Reshaping a nanobody for the helix-turn-helix domain of a Leuconostoc transposase-like protein

The target was a transposase IS30-like helix-turn-helix domain-containing protein from Leuconostoc, and the sequence used here may be only one domain of it. Helix-turn-helix domains are best known for binding DNA. The binder was a nanobody, a single antibody domain that usually meets its target through three loops, CDR1, CDR2 and CDR3. All structures and contacts below were computed, and the effect of each mutation was judged from a prediction model's own rating of the interface, not from a laboratory measurement.

Target sequence: MTSLSSQERTVIQTLLELNYSVRAIARFINRSPATVSVEIHQVTPYKADIAHALALKKRHLRGRHHTH
Starting binder sequence: QVQLVETGGGLVQPGGSLRLSCTASGFTSSDYISTWYRQAPGKQRELVAVIYPNGSSTNYTDSVRGRFTISRDNTKNMVYLQMNSLKPEDTAVYYCNVRLDNSWGQGTQVTVSS

Predicted complex (target, then binder):
């Protein structure tokens, strides 16, 4: 299971704006409903660029590993 | 200048086929998740198909699965939607979206009518 990409977060934001359910979004991007649910609650209202920045910050704080 | 232009729409009878094209300029579309959406009169825009970078994954809304195929030609910087076995309920304006910003083009009209 890989981390959501910034592009996937943009798709999630678009589908939320079009009133798609968590389950419908999860099906389109081939992720679990739980993954999408956790993602969309990181920031309210959901903004893909803010959510991606938070995810990058969390990766740096957790482990200081060299990926991207 | 970054631009997306949808072409290939038209009037067809039920059971017919069309191939929509999305021409990207100003960026390399194969680096992005590419999508097709559609909007029928009086309805909300809906996602039809998605293709991931490098063709790693595709997906479709249930109503078109098995009839529509999303694809790309990276040498022409194009994304396609092949639509077979068309039904009246497929009548809509179709939009491609191949960038991270949520900009919408003019779309291309597909009308399926007997």
């Amino acid at each position: 299971m890989t981390s959501l990409s910034s592009q996937e977060r943009t798709v999630i934001q678009t589908l939320l704006e079009l009133n798609y359910s968590v389950r419908a979004i999860a099906r389109f991007i081939n992720r679990s409903p739980a993954t999408v649910s956790v993602e969309i609650h990181q920031v309210t209202p959901y903004k893909a660029d803010i959510a991606h920045a938070l995810a990058l910050k969390k990766r740096h704080l957790r482990g200081r590993h060299h990926t991207h | 200048q970054v631009q997306l232009v949808e072409t290939g729409g038209g009037l067809v009878q039920p059971g017919g086929s069309l191939r929509l094209s999305c021409t990207a300029s100003g960026f390399t579309s194969s680096d992005y998740i590419s999508t097709w959406y559609r909007q029928a009169p009086g309805k909300q825009r809906e996602l039809v198909a998605v293709i991931y970078p490098n063709g790693s994954s595709t997906n479709y809304t249930d109503s078109v699965r098995g009839r529509f195929t999303i694809s790309r030609d990276n040498t022409k910087n194009m994304v396609y939607l092949q639509m077979n076995s068309l039904k009246p309920e497929d009548t809509a304006v179709y939009y491609c979206n191949v960038r991270l910003d949520n900009s919408w083009g003019q779309g291309t009209q597909v009308t399926v009518s007997s």

Residues are numbered sequentially along each chain, so binder numbers may differ from standard antibody schemes. The target's site was mostly helical. One stretch ran from Gln7 through Glu8, Thr10, Val11, Thr14 and Leu15 to Leu18; a second held Arg27, Phe28 and Ile29. Asn19, Tyr20 and Asn30 lay in loops. The surface thus mixed greasy patches (Val11, Leu15, Phe28) with polar and charged groups (Gln7, Glu8, Arg27). In the starting model, CDR1 lay against Gln7, CDR2 reached Glu8 and the Arg27 to Ile29 stretch, and several framework residues covered Leu15, Leu18 and Phe28.

Each candidate below was built on the baseline, meaning the best-predicted design at that point. A candidate became the new baseline only if it was predicted to be better.

Candidate 1. The mutation was S57R, in CDR2. Ser57 had made no lasting contact with the target. Binding verdict, S57R in the binder: predicted steady, so the baseline stayed. The new arginine's side chain hydrogen-bonded to the backbone of the target's Ile29 and rested against Asn30. These contacts lay at the exposed edge of the site, and the cost of holding a long, flexible side chain in place may have cancelled their value.

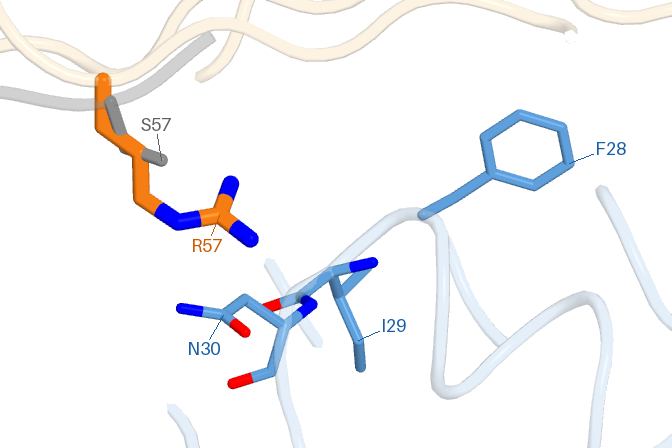
Close-up of S57R, with the old side chain in gray, the new one in orange and the target's Phe28, Ile29 and Asn30 in blue. Here and below, any dashes link polar atoms that lie close in one sampled model; the text goes by what most predictions agree on, which may be fewer bonds.

Candidate 2. The mutation was I33H, in CDR1. Ile33 had nestled against the target's Gln7, Glu8 and Val11, and its backbone had hydrogen-bonded to Gln7. Swap in I33H and the binder ended up, by prediction, a far weaker one; the baseline stayed. The model could not place the variant reliably, so there were no new contacts to read. Histidine is more polar than isoleucine and was probably a poorer partner for Val11.

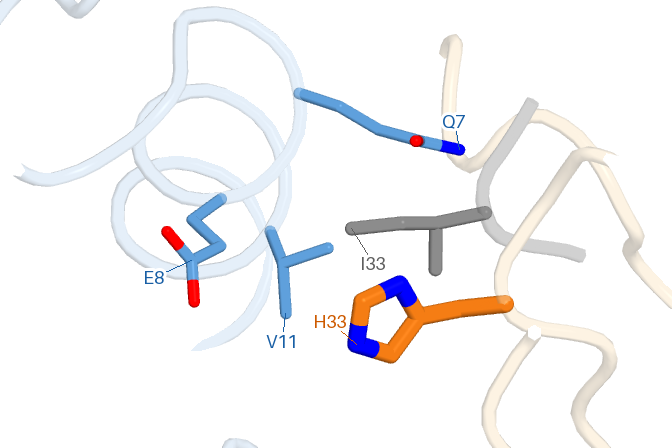
Close-up of I33H, with the target's Gln7, Glu8 and Val11.

Candidate 3. Two CDR1 mutations came together, D31R and Y32F. Asp31 had hydrogen-bonded to the target's Gln7 through its backbone, and the Tyr32 side chain had leaned on the same residue. It was D31R with Y32F whose predicted consequences were weighed here: binding held, and the baseline was kept. Arg31 still made the backbone hydrogen bond, and Phe32 still lay against Gln7. The preserved contacts probably explain the small effect, since the aromatic ring remained and the bond at position 31 did not depend on the side chain.

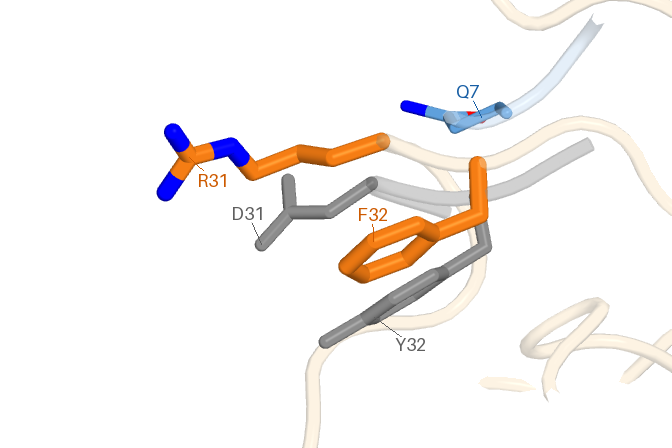
Close-up of D31R and Y32F, with the target's Gln7.

Candidate 4. The mutation was I33S, again replacing the isoleucine that touched the target's Gln7, Glu8 and Val11. When I33S was introduced into the baseline, binding to the target was predicted to decline sharply, and the baseline did not change. Once more the model gave no trustworthy placement. Serine is small and polar, so it likely gave up most of isoleucine's greasy surface.

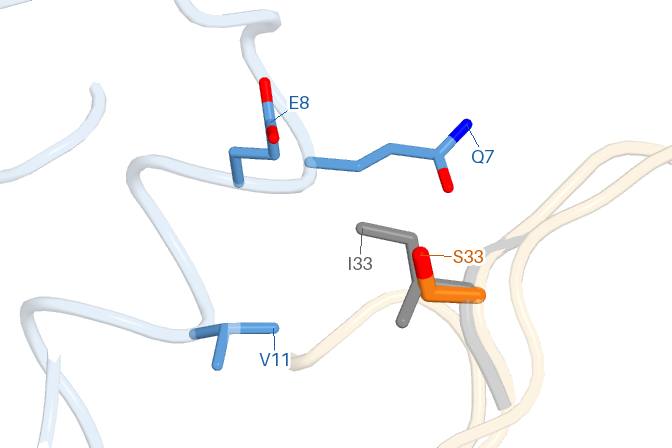
Close-up of I33S, the variant laid onto the earlier design's pose, with the target's Gln7, Glu8 and Val11.

Candidate 5. The pair was Y32F in CDR1 and P53A in CDR2. Tyr32 had leaned on the target's Gln7, while Pro53 had only grazed it. What Y32F and P53A produced together, where the target was concerned, was tighter predicted binding, and this design became the new baseline. The binder shifted its pose. Ala53 now hydrogen-bonded to Gln7 through its backbone, Val50 settled against Val11 and Phe28, and Tyr52 added contact with Gln7. In exchange, the backbone bonds from Asp31 and Ile33 to Gln7 were lost, as was Ile33's contact with Glu8, and Phe32 touched Gln7 only lightly. Trading proline's rigid ring for small alanine may have helped the loop settle, but the pair was not separated, so neither mutation can claim the gain.

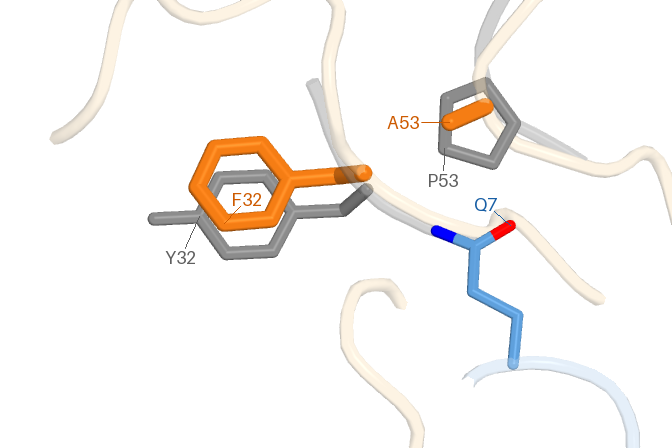
Close-up of Y32F and P53A, the old binder laid onto the new pose, with the target's Gln7.

Candidate 6. The pair was Y52S in CDR2 and L100Q in CDR3. Tyr52 had covered the target's Gln7, Glu8 and Val11, and Leu100 had sat on Thr10 and Val11. Binding verdict, Y52S with L100Q in the binder: predicted to be far worse, leaving the baseline in place. Neither new side chain could be placed with confidence. Both changes probably stripped nonpolar surface from around Val11, though their shares of the loss cannot be told apart.

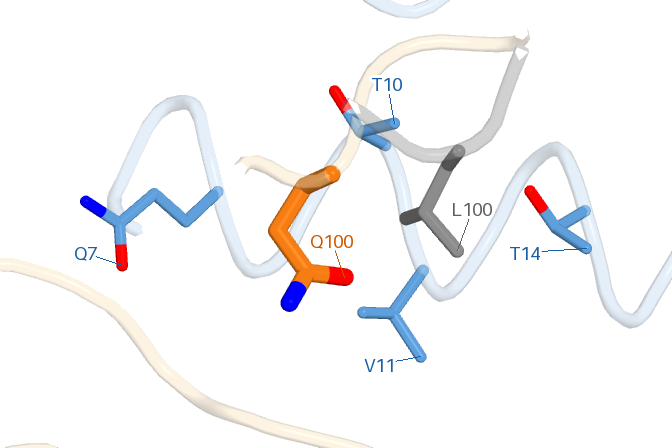
Close-up of L100Q, with the target's Gln7, Thr10, Val11 and Thr14.

Candidate 7. The pair was V50Y in CDR2 and L100S in CDR3. Val50 had packed against the target's Val11 and Phe28, and Leu100 against Thr10 and Val11. Swap in V50Y and L100S and the binder ended up much weaker in the prediction; the baseline stood. Tyr50 touched Phe28 and Ile29 and its side chain hydrogen-bonded to the backbone of Phe28, while Ser100 kept only Thr10. Ile33 moved onto Val11, but Tyr52 left both Val11 and Gln7. The new bond apparently did not make up for the disturbed greasy contacts, and the blame cannot be divided between the two mutations.

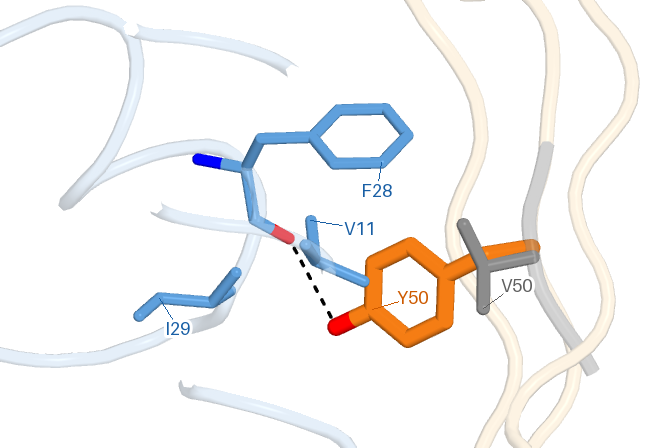
Close-up of V50Y, with the target's Val11, Phe28 and Ile29.

Candidate 8. S57R returned, this time on the newer baseline, where Ser57 again had no lasting contact. It was S57R whose consequences for binding were predicted here: binding worsened greatly, and the baseline was retained. The arginine merely brushed the target's Ile29 and Asn30. Around it, Val50 lost Val11, and Tyr52 gave up Gln7 and Val11 for a hydrogen bond to Glu8. The long charged side chain seems to have brought little to offset that rearrangement.

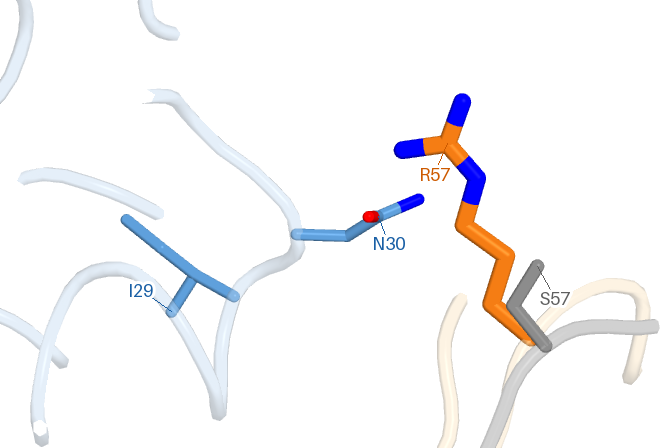
Close-up of S57R on the newer baseline, the old binder laid onto the new pose, with the target's Ile29 and Asn30.

Candidate 9. The mutation was Y52N, in CDR2, replacing the tyrosine that covered the target's Gln7, Glu8 and Val11. When Y52N was introduced into the baseline, predicted binding to the target declined steeply, so the baseline was unchanged. No dependable position emerged for the asparagine. It is shorter than tyrosine and has no aromatic ring, so it probably could not cover the same surface.

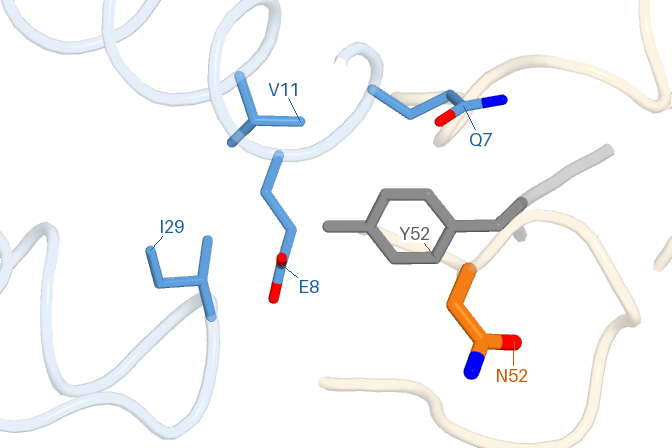
Close-up of Y52N, with the target's Gln7, Glu8, Val11 and Ile29.

Candidate 10. The mutation was I33Y, in CDR1. In this baseline Ile33 rested on the target's Gln7. What I33Y produced, where the target was concerned, was far weaker predicted binding, and the baseline remained. Tyr33 left Gln7 and leaned on Glu8 and Ile29 instead. Tyrosine is bulkier than isoleucine and carries a polar hydroxyl, so it was probably a poor fit for the same space.

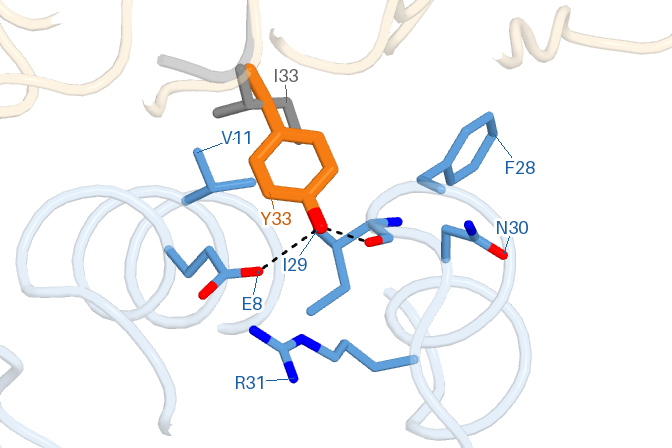
Close-up of I33Y, the old binder laid onto the new pose, with the target's Glu8, Val11, Phe28, Ile29, Asn30 and Arg31.

Candidate 11. The mutation was N59I, in CDR2. The Asn59 side chain had hydrogen-bonded to the backbone of the target's Phe28 while also touching Phe28 and Ile29. Binding verdict, N59I in the binder: predicted to be much worse, with the baseline kept. The model settled on no clear arrangement. Isoleucine's side chain cannot form hydrogen bonds, so the loss of that bond is a likely cause.

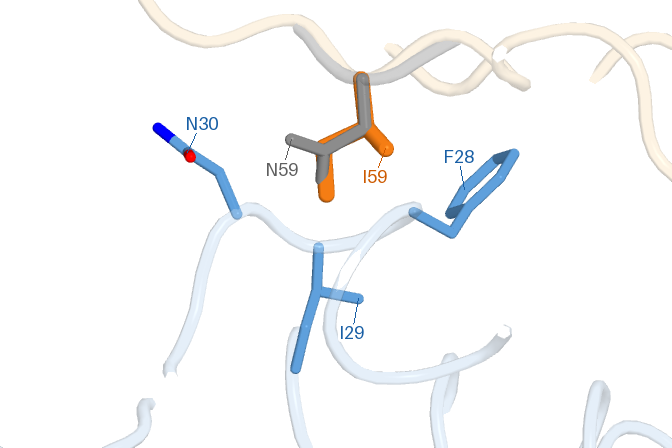
Close-up of N59I, the variant laid onto the earlier design's pose, with the target's Phe28, Ile29 and Asn30.

Candidate 12. The mutation was L100F, in CDR3, where Leu100 had covered the target's Thr10 and Val11. Swap in L100F and the binder was predicted to bind just like the baseline, which therefore stayed. Phe100 kept both contacts and added Thr14. One large nonpolar side chain had replaced another, which probably explains why so little changed.

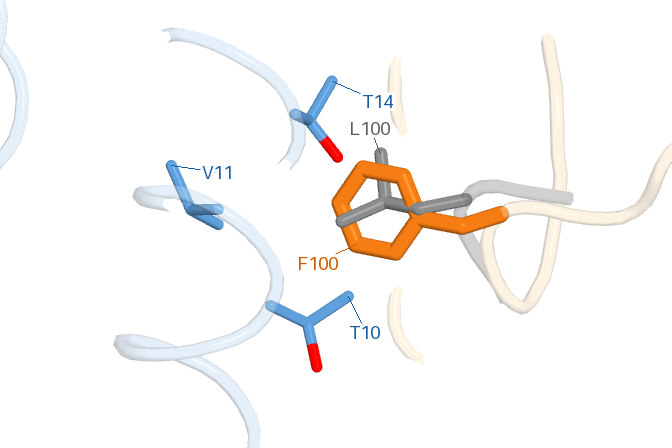
Close-up of L100F, with the target's Thr10, Val11 and Thr14.

Candidate 13. The pair was I33T in CDR1 and N59W in CDR2. Ile33 had rested on the target's Gln7, and Asn59 had held the backbone of Phe28 and touched Phe28 and Ile29. It was I33T with N59W whose consequences were predicted here: binding worsened severely, and the baseline held its place. Neither residue was placed reliably. Threonine is more polar than isoleucine and tryptophan far larger than asparagine, so either swap could have done harm.

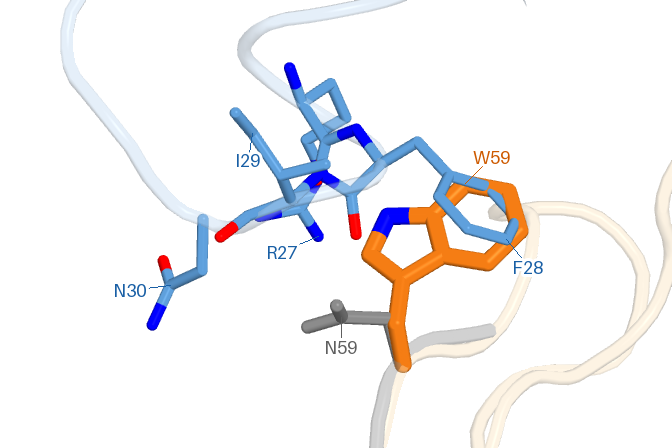
Close-up of N59W, the variant laid onto the earlier design's pose, with the target's Arg27, Phe28, Ile29 and Asn30.

Candidate 14. The mutation was D101S, in CDR3. Asp101 had made no lasting contact with the target. When D101S was introduced into the baseline, binding to the target was predicted to improve, and the candidate became the new baseline. Ser101 made no lasting contact either, so the contacts do not explain the gain. The mutation did remove a negative charge, but whether that mattered remains open.

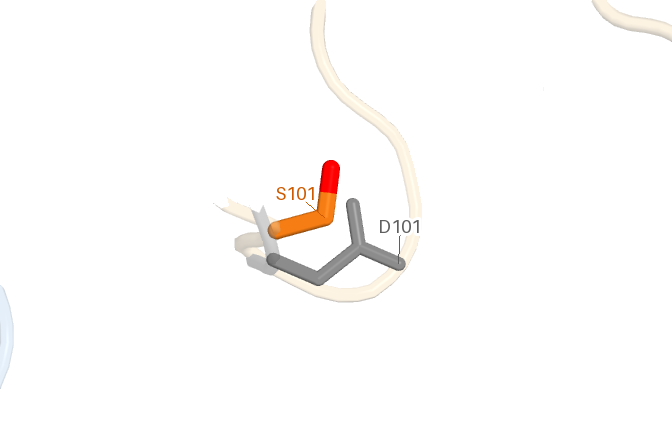
Close-up of D101S, with no target residue close enough to be drawn.

Candidate 15. S57R was tried on the latest baseline, with Ser57 still free of lasting contacts. What S57R produced, where the target was concerned, was unaltered predicted binding, so the baseline was not replaced. Arg57 now formed a salt bridge with the target's Glu8 and its side chain hydrogen-bonded to the backbone of Ile29, but it also sat near the target's Arg31. Repulsion between the two positive charges may have offset the attraction.

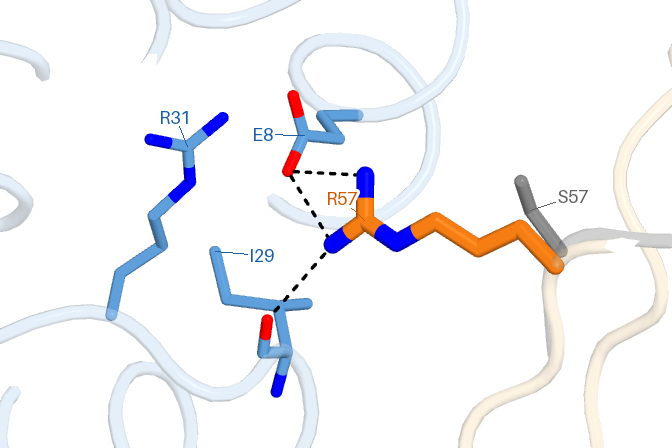
Close-up of S57R on the latest baseline, with the target's Glu8, Ile29 and Arg31.

Candidate 16. The mutation was R99I, in CDR3, at an arginine with no lasting contact. Binding verdict, R99I in the binder: predicted steady, and the baseline was kept. Ile99 reached the target's Thr10, Val11 and Thr14, but Val50 and Leu100 both lost their contact with Val11. The new nonpolar side chain probably replaced existing cover more than it added to it.

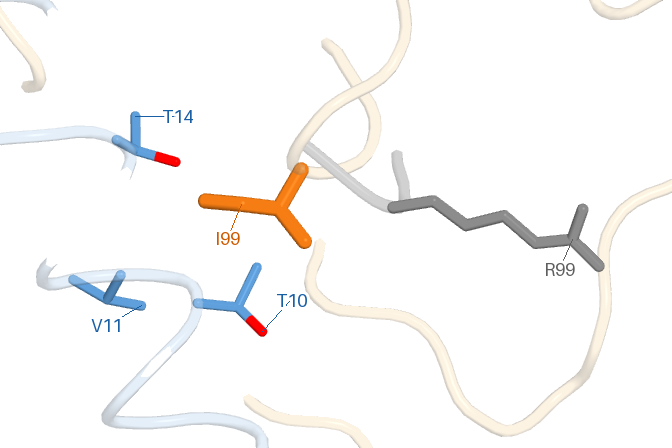
Close-up of R99I, with the target's Thr10, Val11 and Thr14.

Candidate 17. The mutation was Y52Q, in CDR2, at the tyrosine covering the target's Gln7, Glu8 and Val11. Swap in Y52Q and the binder ended up, by prediction, far weaker, so the baseline stayed. The pose shifted. Gln52's side chain hydrogen-bonded to the backbone of Ile29 but lost all three of tyrosine's contacts, while Val50 left Val11 and Ala53 lost its backbone bond to Gln7. One polar contact was probably a poor trade for the aromatic ring's broad cover.

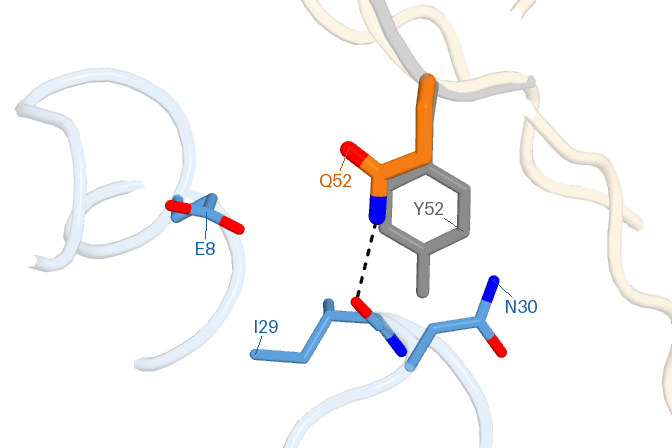
Close-up of Y52Q, the old binder laid onto the new pose, with the target's Glu8, Ile29 and Asn30.

The best-predicted design was therefore the one from candidate 14, carrying Y32F, P53A and D101S. It was predicted to bind far better than the starting nanobody, though the model was only moderately confident in its interface.

Final binder sequence: QVQLVETGGGLVQPGGSLRLSCTASGFTSSDFISTWYRQAPGKQRELVAVIYANGSSTNYTDSVRGRFTISRDNTKNMVYLQMNSLKPEDTAVYYCNVRLSNSWGQGTQVTVSS

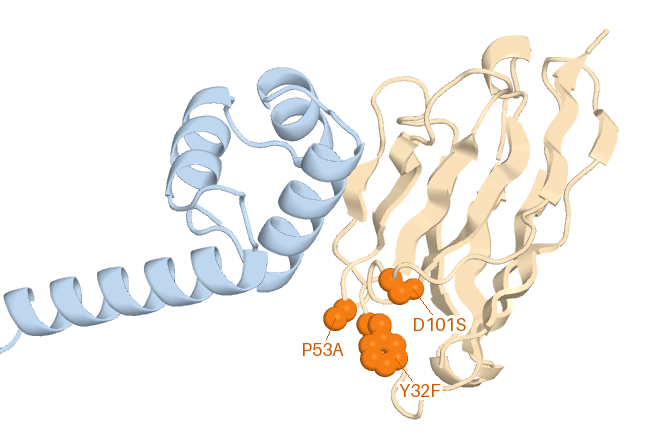
The whole final complex, with the target in pale blue, the binder in pale orange and the side chains that differ from the start as orange spheres.

What this target wants from a binder, as far as the predictions favor anything, is a nonpolar and aromatic center with a few well-placed polar contacts around it. Position 33 favored isoleucine: histidine, serine and tyrosine each did far worse alone, and threonine did so alongside N59W. Position 52 favored tyrosine, whose ring covered the target's Gln7, Glu8 and Val11. Asparagine and glutamine failed there alone, and serine failed alongside L100Q.

Position 59 favored asparagine, which could both touch the target's Phe28 and hydrogen-bond to its backbone. Isoleucine did far worse alone, while the evidence against tryptophan is shared with I33T. Position 100 accepted leucine or phenylalanine over Thr10 and Val11. Glutamine and serine looked poor there, but only in company with other mutations. Valine at position 50 suited Val11 and Phe28, with the same caution about its one tested replacement.

Contact alone was not a reliable guide. Arginine at position 57 gained bonds without any predicted benefit, and once came with a large loss. Serine at position 101 was favored over aspartate without touching the target. Phenylalanine at 32 with alanine at 53 was favored as a pair. The framework contacts, including Tyr37, Leu47 and the salt bridge from Asp62 to the target's Arg27, were present in both the first and final models but were never tested, so keeping them is prudent rather than proven. Above all, the predictions advise against putting polar side chains in place of Ile33 or Tyr52, and against giving up Asn59's hydrogen bond.